Target, a mycobacterial DUF4352 domain-containing protein: MNRSPTRFGPPLPAGTVLTVLDVDRSGTPDQGYCTAVITDGTTRWTAEGVGGYTPIPPEGVTSLCNLPGPVQFTFLLPDDVVPTALDVTNNGQITVRMVL

Starting antibody Fv: VH: QVQLQESGPGLVKPSETLSLTCTVSGGSINSEEYSWGWIRQPPGKGLEWIGSIYLGRITNYNPSLKSRVTISVDTSKNQFSLKMNSMTAADTAVYYCARAYLWYGGPSPGLREEILQYWGQGTLVTVSS VL: QSALTQPPSVSGAPGQRVAISCTGSSAYIGPRISVHWYQQLPRTAPKLLIYGNFRRYSGVPDRFSGSQSGTSASLVITGLQPEDEADYFCQSYDRNTNAVVFGTGTKVTVL

Here is the predicted structure of the unmutated complex.
């Protein structure tokens, strides 16, 4: 898990950090709507899709949620949050759960 | 790492058709994340985008060139190609192929911006009698 | 109809700051579209430098920064180095034609 102040973009909203995770989905890609949610056990945050904070991923990493292999997810989190889990869902069903 | 290499003739006669091929190694040309483009640069001048192809079939072309340009893919060879008809001296340029990342992280929802992430080294095409 | 216009050249001494403007109509530069920047060193292919108005691509030094305001975008180089001598191009997108559009290019000379 990579948590950093803005290194490549505009100033983040006060009290936030850009949290970037690579999730290895080495199985067959699922058909349907794919998204990711991160949580600290109390609050849930959805991955950033638009709005200028999403970096180009490094080589070998995809930004397309439904593809296999390392998938980059980007979250804008309060700087005092310690995430404990990330769920990748397809059509509402969890396909990957990471304990963080 | 993905690499792109242009190949084709360096000399074309006026009115003839230019045919260039870009060979892609280190990654598949059939990708949902990338489009494949051609750009040219006349000697000592600026960059002019020619066009791009996505998933082997979805093309966009520079409107000033589209009447004489065709971009196509040969998936079995992991290559994409440029054909440009009716060449003139004004078409003398270095021709680059490029992989464009299809970026959805911009300010307009649903707008796909092409960002030219990797370029070939370029090949000079001279149009001369 | 105007393309993306850049000054033909700018210069600075090592350690100084230079700025390169990219101006166009609201169709090319504004709150609903991004400007990207490329560096072309002598006799080489262009390389991606800045994307999304302000994001540095991987490996790009912190002395490069980008911004956008109104119908203008800007690339700034602080702490100018001899290796920054190159041509710089902005890029936008024509939403009506789905075409990539490049700026006119700027030569940066390090004195």
């Amino acid at each position: 898990m990579n948590r950093s102040p803005t290194r490549f973009g505009p100033p983040l909203p006060a009290g936030t950090v850009l949290t970037v995770l690579d999730v290895d989905r080495s199985g067959t890609p699922d058909q349907g709507y794919c998204t990711a949610v991160i949580t600290d056990g109390t609050t849930r945050w959805t991955a950033e899709g638009v709005g200028g904070y999403t970096p180009i991923p490094p080589e070998g990493v995809t930004s397309l949620c439904n593809l296999p292999g390392p998938v980059q997810f980007t979250f804008l989190l309060p700087d005092d949050v310690v995430p404990t889990a990330l769920d990748v869902t397809n059509n509402g069903q969890i396909t990957v759960r990471m304990v963080l | 790492q993905v690499q792109l290499q242009e190949s084709g003739p360096g000399l074309v006669k006026p009115s003839e058709t230019l045919s260039l091929t870009c060979t892609v190694s280190g990654g598949s040309i059939n990708s949902e994340e990338y489009s494949w483009g051609w750009i040219r640069q006349p000697p000592g001048k600026g960059l002019e985008w020619i066009g791009s192809i996505y998933l082997g079939r979805i093309t966009n072309y520079n409107p000033s060139l589209k009447s004489r340009v065709t971009i196509s893919v040969d998936t079995s060879k992991n290559q994409f190609s440029l054909k440009m008809n009716s060449m003139t001296a004004a078409d003398t340029a270095v021709y680059y192929c490029a992989r464009a990342y299809l970026w959805y992280g911009g300010p307009s929802p649903g707008l796909r911006e092409e960002i030219l992430q990797y370029w070939g080294q370029g090949t000079l095409v001279t149009v001369s009698s | 109809q105007s393309a993306l216009t850049q000054p033909p050249s700018v210069s600075g001494a090592p350690g100084q700051r230079v700025a390169i403007s990219c101006t166009g109509s609201s169709a090319y530069i504004g709150p609903r579209i991004s400007v990207h920047w490329y560096q072309q060193l002598p006799r080489t292919a262009p390389k991606l430098l800045i994307y999304g108005n302000f994001r540095r691509y991987s490996g790009v030094p912190d002395r490069f920064s980008g911004s956008q305001s109104g119908t203008s975008a800007s690339l700034v180089i602080t702490g100018l180095q001899p290796e920054d001598e190159a041509d710089y191009f902005c890029q936008s997108y024509d939403r009506n034609t789905n075409a990539v559009v490049f700026g006119t290019g700027t030569k940066v000379t390090v004195l």

The site is a group of target loops, centred on Val50 through Leu67 and flanked by Arg7 through Pro10. HC and LC mark the antibody's heavy and light chains, each numbered sequentially. The structures are predictions, and every binding verdict is computed from their interfaces rather than measured.

## Round 1

The first substitutions are LC Tyr51Asn and Tyr57Gly. Tyr51, a framework residue, packs against target Pro55 and Ile56 and hydrogen-bonds to the Ile56 backbone. Tyr57, in CDR-L2, also leans on Ile56.

The variant is predicted to bind far worse than the start, which remains the incumbent. No reliable pose emerges. Removing both rings probably leaves the hydrophobic Ile56 poorly covered.

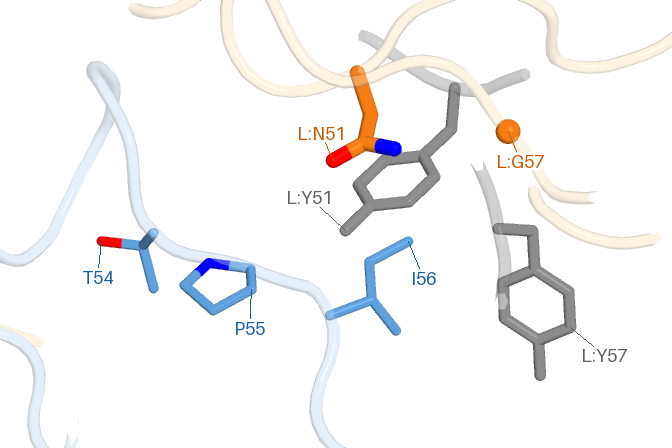
LC Tyr51Asn and Tyr57Gly near target Pro55 and Ile56, with old side chains gray, new ones orange and target residues blue. Throughout, dashed lines are the polar contacts of just the one model drawn; the discussion ignores those that don't recur across predictions.

## Round 2

HC Trp103Ile and Tyr104Phe alter CDR-H3. Trp103 hydrogen-bonds to the backbone of target Thr54, while Tyr104 only grazes target Gly49 and Val50.

Predicted binding is far worse, and the pair is dropped. The complex cannot be placed confidently. Isoleucine has no equivalent of the indole NH, which may matter in this background.

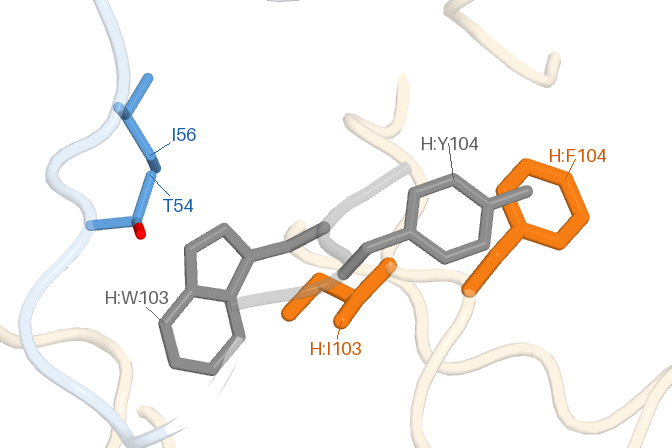
HC Trp103Ile and Tyr104Phe laid onto the earlier pose, near target Thr54 and Ile56.

## Round 3

Next come HC Tyr101Leu and LC Arg55Gln. Tyr101, in CDR-H3, packs against target Ile56 and Pro57 and hydrogen-bonds to Ser63. Arg55, in CDR-L2, rests on target Tyr53 and bonds to the backbone of Gly52 and Tyr53.

This design is predicted to bind better and becomes the incumbent. Leu101 keeps the Ile56 contact. Gln55 still rests on Tyr53 and bonds to the backbone of target Gly52 and Thr54. LC Phe54 gains target Tyr53, while HC Trp103 loses its hydrogen bond. A shorter, neutral amide may suit this exposed backbone, but the leucine could equally be responsible.

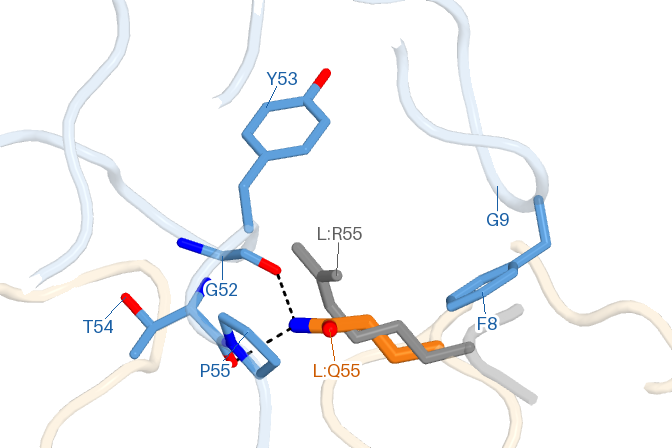
LC Arg55Gln beside target Gly52, Tyr53 and Thr54.

## Round 4

LC Phe54Tyr and Arg56Tyr both fall in CDR-L2. Phe54 spans target Gly9, Pro10, Gly52 and Tyr53. Arg56 packs against target Phe8 and bonds to the Arg7 backbone.

The prediction is essentially unchanged, so the incumbent stays. Tyr54 retains only Pro10, and Tyr56 lies against target Arg7. The reduced contact does not explain the tie, though similarly sized rings may be interchangeable at LC 54.

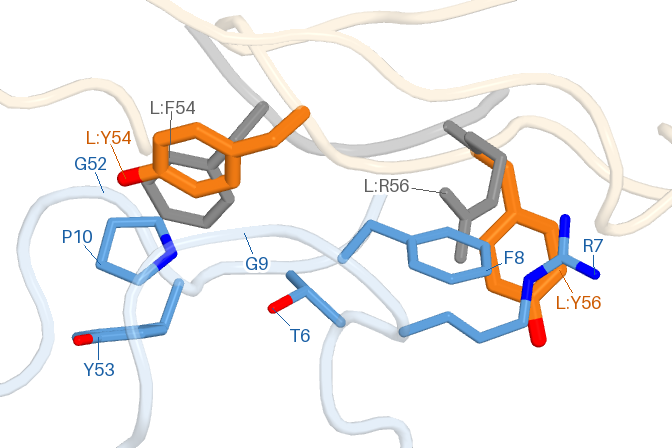
LC Phe54Tyr and Arg56Tyr near target Arg7, Phe8 and Pro10.

## Round 5

HC Leu101Lys changes a residue touching target Ile56, and LC Phe54Ser changes the ring lying between target Pro10 and Tyr53.

The result is predicted to bind far worse, has no dependable pose and is discarded. A charge beside Ile56 and a gap where the ring sat are both plausible causes.

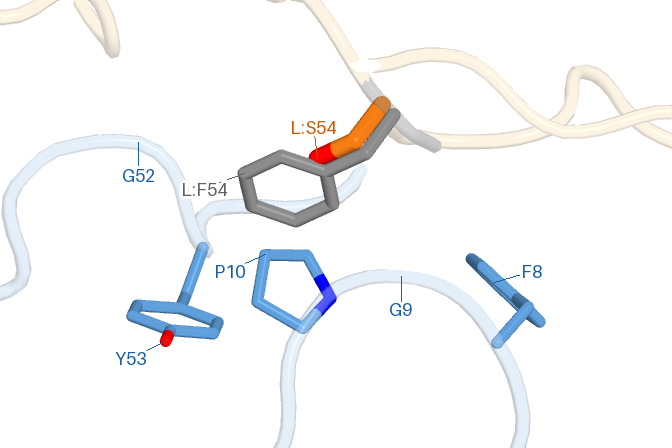
LC Phe54Ser laid onto the earlier pose, near target Pro10 and Tyr53.

## Round 6

This round pairs HC Glu33Val with Trp103Ile. Glu33, in CDR-H1, hydrogen-bonds to target Thr62 and packs against it and Leu67. Trp103 now only brushes target Thr54 and Ile56.

Predicted binding is better, and both substitutions are kept. The pose shifts, putting Val33 against target Gly60, Val61 and Thr62, and Ile103 against Val50. HC Tyr34 gains a bond to the target Gly60 backbone, and LC Tyr51 reaches target Val50 and Gly51. HC Gly105 and Gly106 lose backbone bonds to target Gly52, and HC Ile115 leaves Ile56.

Branched aliphatic side chains seem to suit these nonpolar patches. Ile103 was also in round 2, but its partner differs here and the tryptophan's hydrogen bond is already gone.

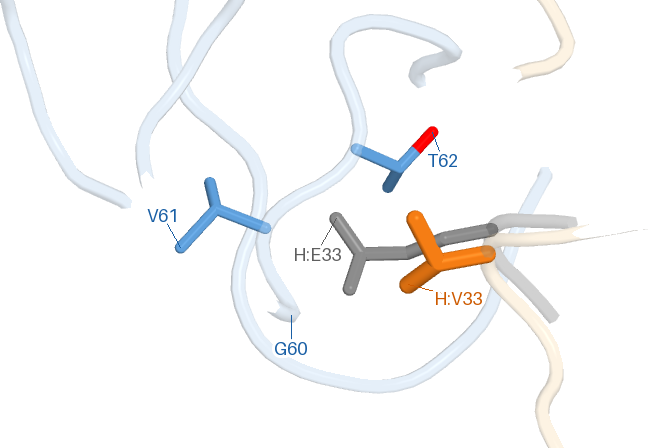
HC Glu33Val near target Gly60, Val61 and Thr62, with the old binder laid onto the new pose.

## Round 7

HC Tyr104Phe is combined with LC Ser34Tyr in CDR-L1. Tyr104 currently packs against target Leu64, and Ser34 scarcely reaches target Val50.

The pair is predicted to bind better and gives a new incumbent. Tyr34 lies over target Gly51 and Gly52, while LC Tyr51 gives up Gly51 and Phe104 merely skims Leu64. Glycines leave the backbone open to a flat ring, so the added tyrosine is a plausible contributor, although it is not tested alone. Both round 2 substitutions now sit in the incumbent, showing how much context matters.

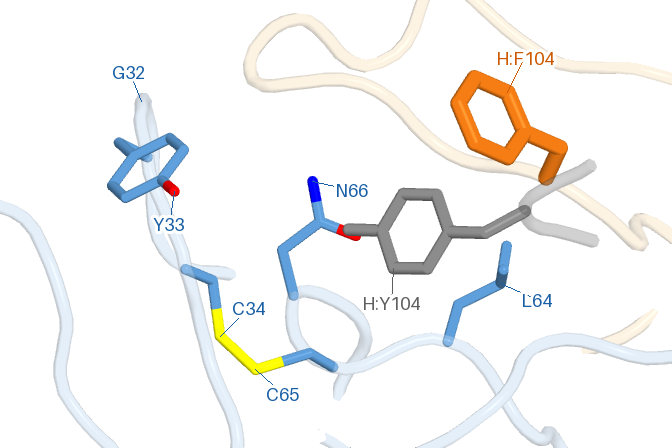
HC Tyr104Phe near target Tyr33 and Leu64.

## Round 8

The substitutions are LC Gly52Lys and Phe54Trp. LC Gly52, in CDR-L2, makes a backbone-to-backbone hydrogen bond with target Gly52. Phe54 contacts target Pro10, Gly52 and Tyr53.

Far worse binding is predicted, and neither is kept. The antibody finds no convincing placement, perhaps because the added bulk prevents the backbones from meeting.

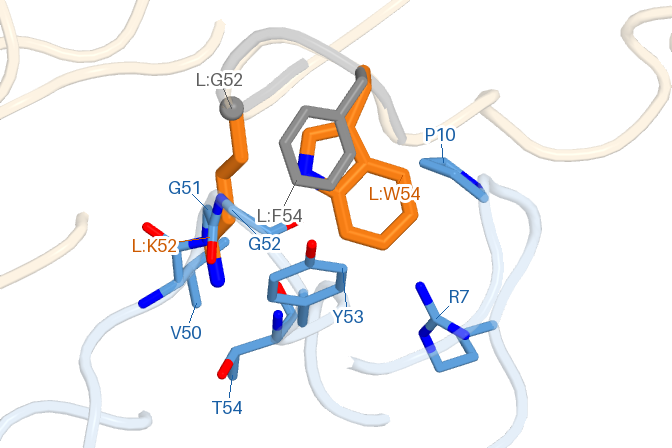
LC Gly52Lys and Phe54Trp laid onto the earlier pose, near target Pro10, Gly52 and Tyr53.

## Round 9

LC Tyr51Asp comes with Phe54Gln. Tyr51 covers target Val50, Pro55 and Ile56 and bonds to the Ile56 backbone, while Phe54 sits against target Pro10, Gly52 and Tyr53.

This variant is predicted to bind far worse and is rejected, with its pose unresolved. As in rounds 1 and 5, smaller polar residues appear to be poor replacements for rings on proline-rich surface.

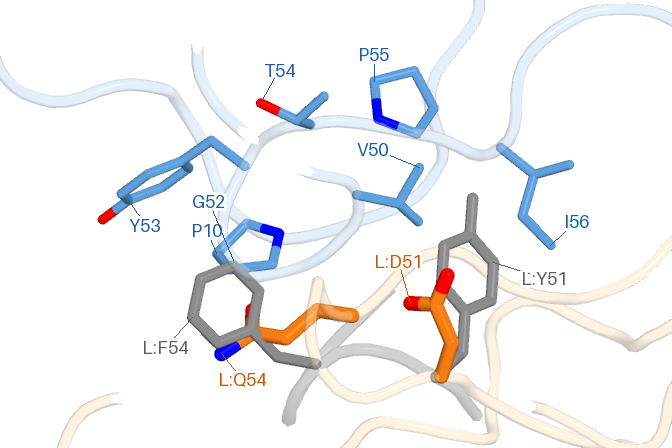
LC Tyr51Asp and Phe54Gln laid onto the earlier pose, near target Pro10, Pro55 and Ile56.

## Round 10

HC Gly105Ala and Ile115Lys both lie in CDR-H3. Gly105 has no stable target contact, and Ile115 just grazes target Val50.

The incumbent holds, as the variant is predicted to bind far worse and yields no trustworthy pose. Such sparse contacts do not explain this. The loop may need glycine's flexibility, or lysine may be unwelcome near Val50.

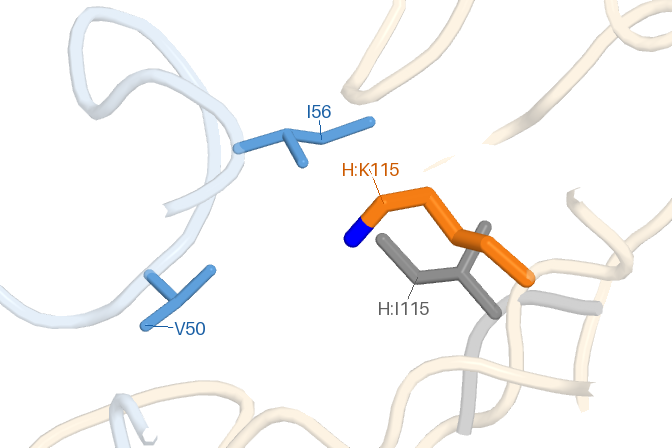
HC Ile115Lys near target Val50 and Ile56.

## Round 11

HC Val33Glu and Leu101Tyr restore starting residues. Val33 packs along target Gly60 to Thr62, and Leu101 against target Ile56.

The reversion is predicted to bind far worse and is not adopted. Glu33 regains its bond to target Thr62 and touches Leu64 and Leu67. Tyr101 bonds to target Ser63 and contacts Val50, Ile56 and Pro57. However, HC Tyr34 loses target Gly60, and LC Tyr51 loses Val50. The larger side chains may make their own contacts at their neighbours' expense.

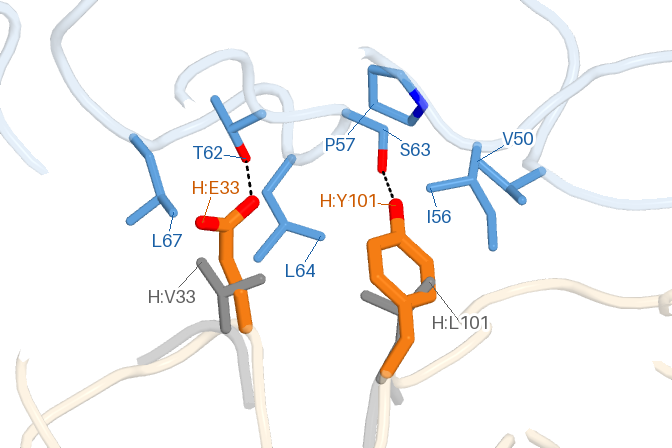
HC Val33Glu and Leu101Tyr near target Ile56, Thr62 and Ser63, with the old binder laid onto the new pose.

## Round 12

Here the pair is LC Gly52Ala and Arg56Ile. LC Gly52 bonds backbone to backbone with target Gly52. Arg56 does likewise with target Phe8 and also packs against it.

Predicted binding is worse, leaving the incumbent in place. Ala52 touches target Gly52 without the bond, Ile56 of the LC hardly reaches target Phe8 and Gly9, and LC Gln55 loses its bond to the target Tyr53 backbone. Even a methyl group, or branching near the main chain, may disturb this close approach.

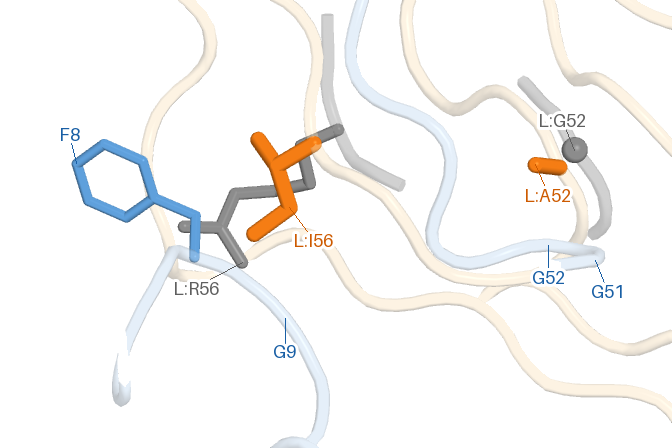
LC Gly52Ala and Arg56Ile near target Phe8, Gly9 and Gly52.

## Round 13

HC Pro107Asn changes a CDR-H3 residue that brushes target Tyr33. LC Gly52Leu changes the backbone partner of target Gly52.

The design is predicted to bind far worse and is set aside. The pose moves, leaving Asn107 loosely near target Thr46 to Gly49 and Leu52 without steady contact. LC Tyr51 loses target Val50 and Pro55, and HC Tyr34 stops packing against target Gly60. Crowding at LC 52 would fit rounds 8 and 12, though losing proline's rigidity could contribute.

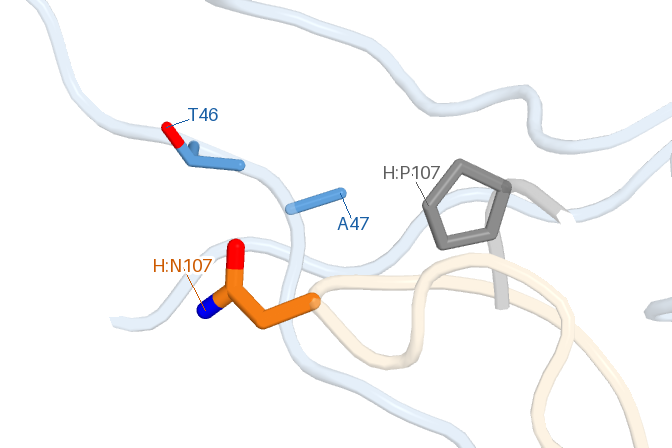
HC Pro107Asn near target Thr46 and Ala47, with the old binder laid onto the new pose.

## Round 14

HC Tyr54Asp and Ile103Pro come next. Tyr54, in CDR-H2, packs against target Leu67, and Ile103 against target Val50.

This variant is predicted to bind worse, so it is not carried forward. Pro103 keeps Val50, which HC Leu101 also reaches, and HC Phe104 picks up target Gly49. But Asp54 makes no lasting contact, and HC Val33 loses target Val61. Uncovering Leu67 may outweigh the gains.

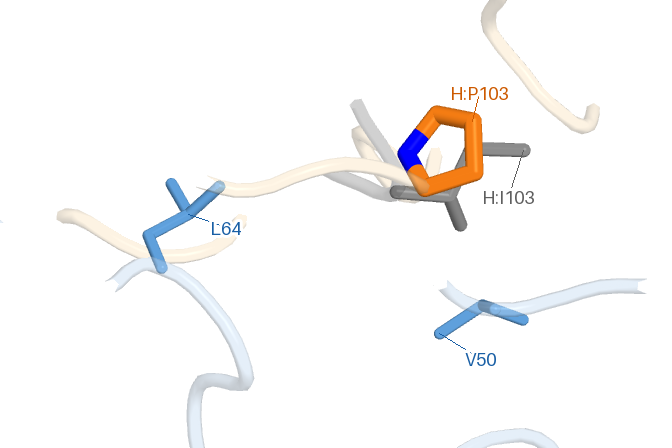
HC Ile103Pro near target Val50 and Leu64.

## Round 15

HC Tyr34Gly and LC Tyr34Met alter CDR-H1 and CDR-L1. The HC tyrosine packs against target Gly60 and bonds to its backbone, while the LC tyrosine covers target Gly51 and Gly52.

Binding is predicted to be far worse, with no credible pose, and the incumbent stands. Flat rings probably cover these glycines better than a flexible side chain or none.

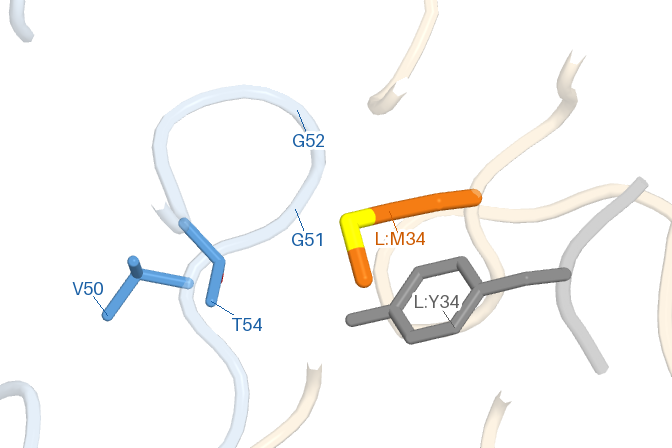
LC Tyr34Met near target Gly51 and Gly52.

## The resulting design

The best design comes from round 7 and carries HC Glu33Val, Tyr101Leu, Trp103Ile and Tyr104Phe, with LC Ser34Tyr and Arg55Gln. It is predicted to bind far better than the start, with moderate confidence in the modelled interface.

Final sequence: VH: QVQLQESGPGLVKPSETLSLTCTVSGGSINSEVYSWGWIRQPPGKGLEWIGSIYLGRITNYNPSLKSRVTISVDTSKNQFSLKMNSMTAADTAVYYCARALLIFGGPSPGLREEILQYWGQGTLVTVSS VL: QSALTQPPSVSGAPGQRVAISCTGSSAYIGPRIYVHWYQQLPRTAPKLLIYGNFQRYSGVPDRFSGSQSGTSASLVITGLQPEDEADYFCQSYDRNTNAVVFGTGTKVTVL

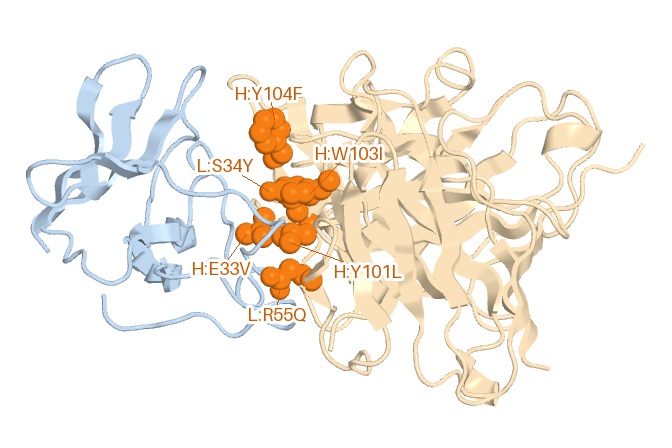
The final complex, with the target pale blue, the binder pale orange and side chains that differ from the start as orange spheres.

## What this target wants

Substitutions came in pairs, so individual preferences are inferences. The predictions favor aromatic cover: LC Tyr51 and Tyr57 around target Ile56, phenylalanine or possibly tyrosine at LC 54 against Pro10, LC Tyr34 over Gly51 and Gly52, HC Tyr34 on Gly60 and HC Tyr54 on Leu67. They favor aliphatic residues at HC 33, 101 and 103, facing target Val61, Ile56 and Val50 respectively.

Polar contacts go mostly to the target's backbone, through LC Gly52, Gln55 and Arg56. HC Arg99 forms a salt bridge with target Glu59 and HC Leu102 packs against Leu64, though neither position was varied.

The predictions argue against any side chain at LC 52, small or polar replacements for the contacting rings, lysine beside the hydrophobic patches, and restoring HC Glu33 and Tyr101 together.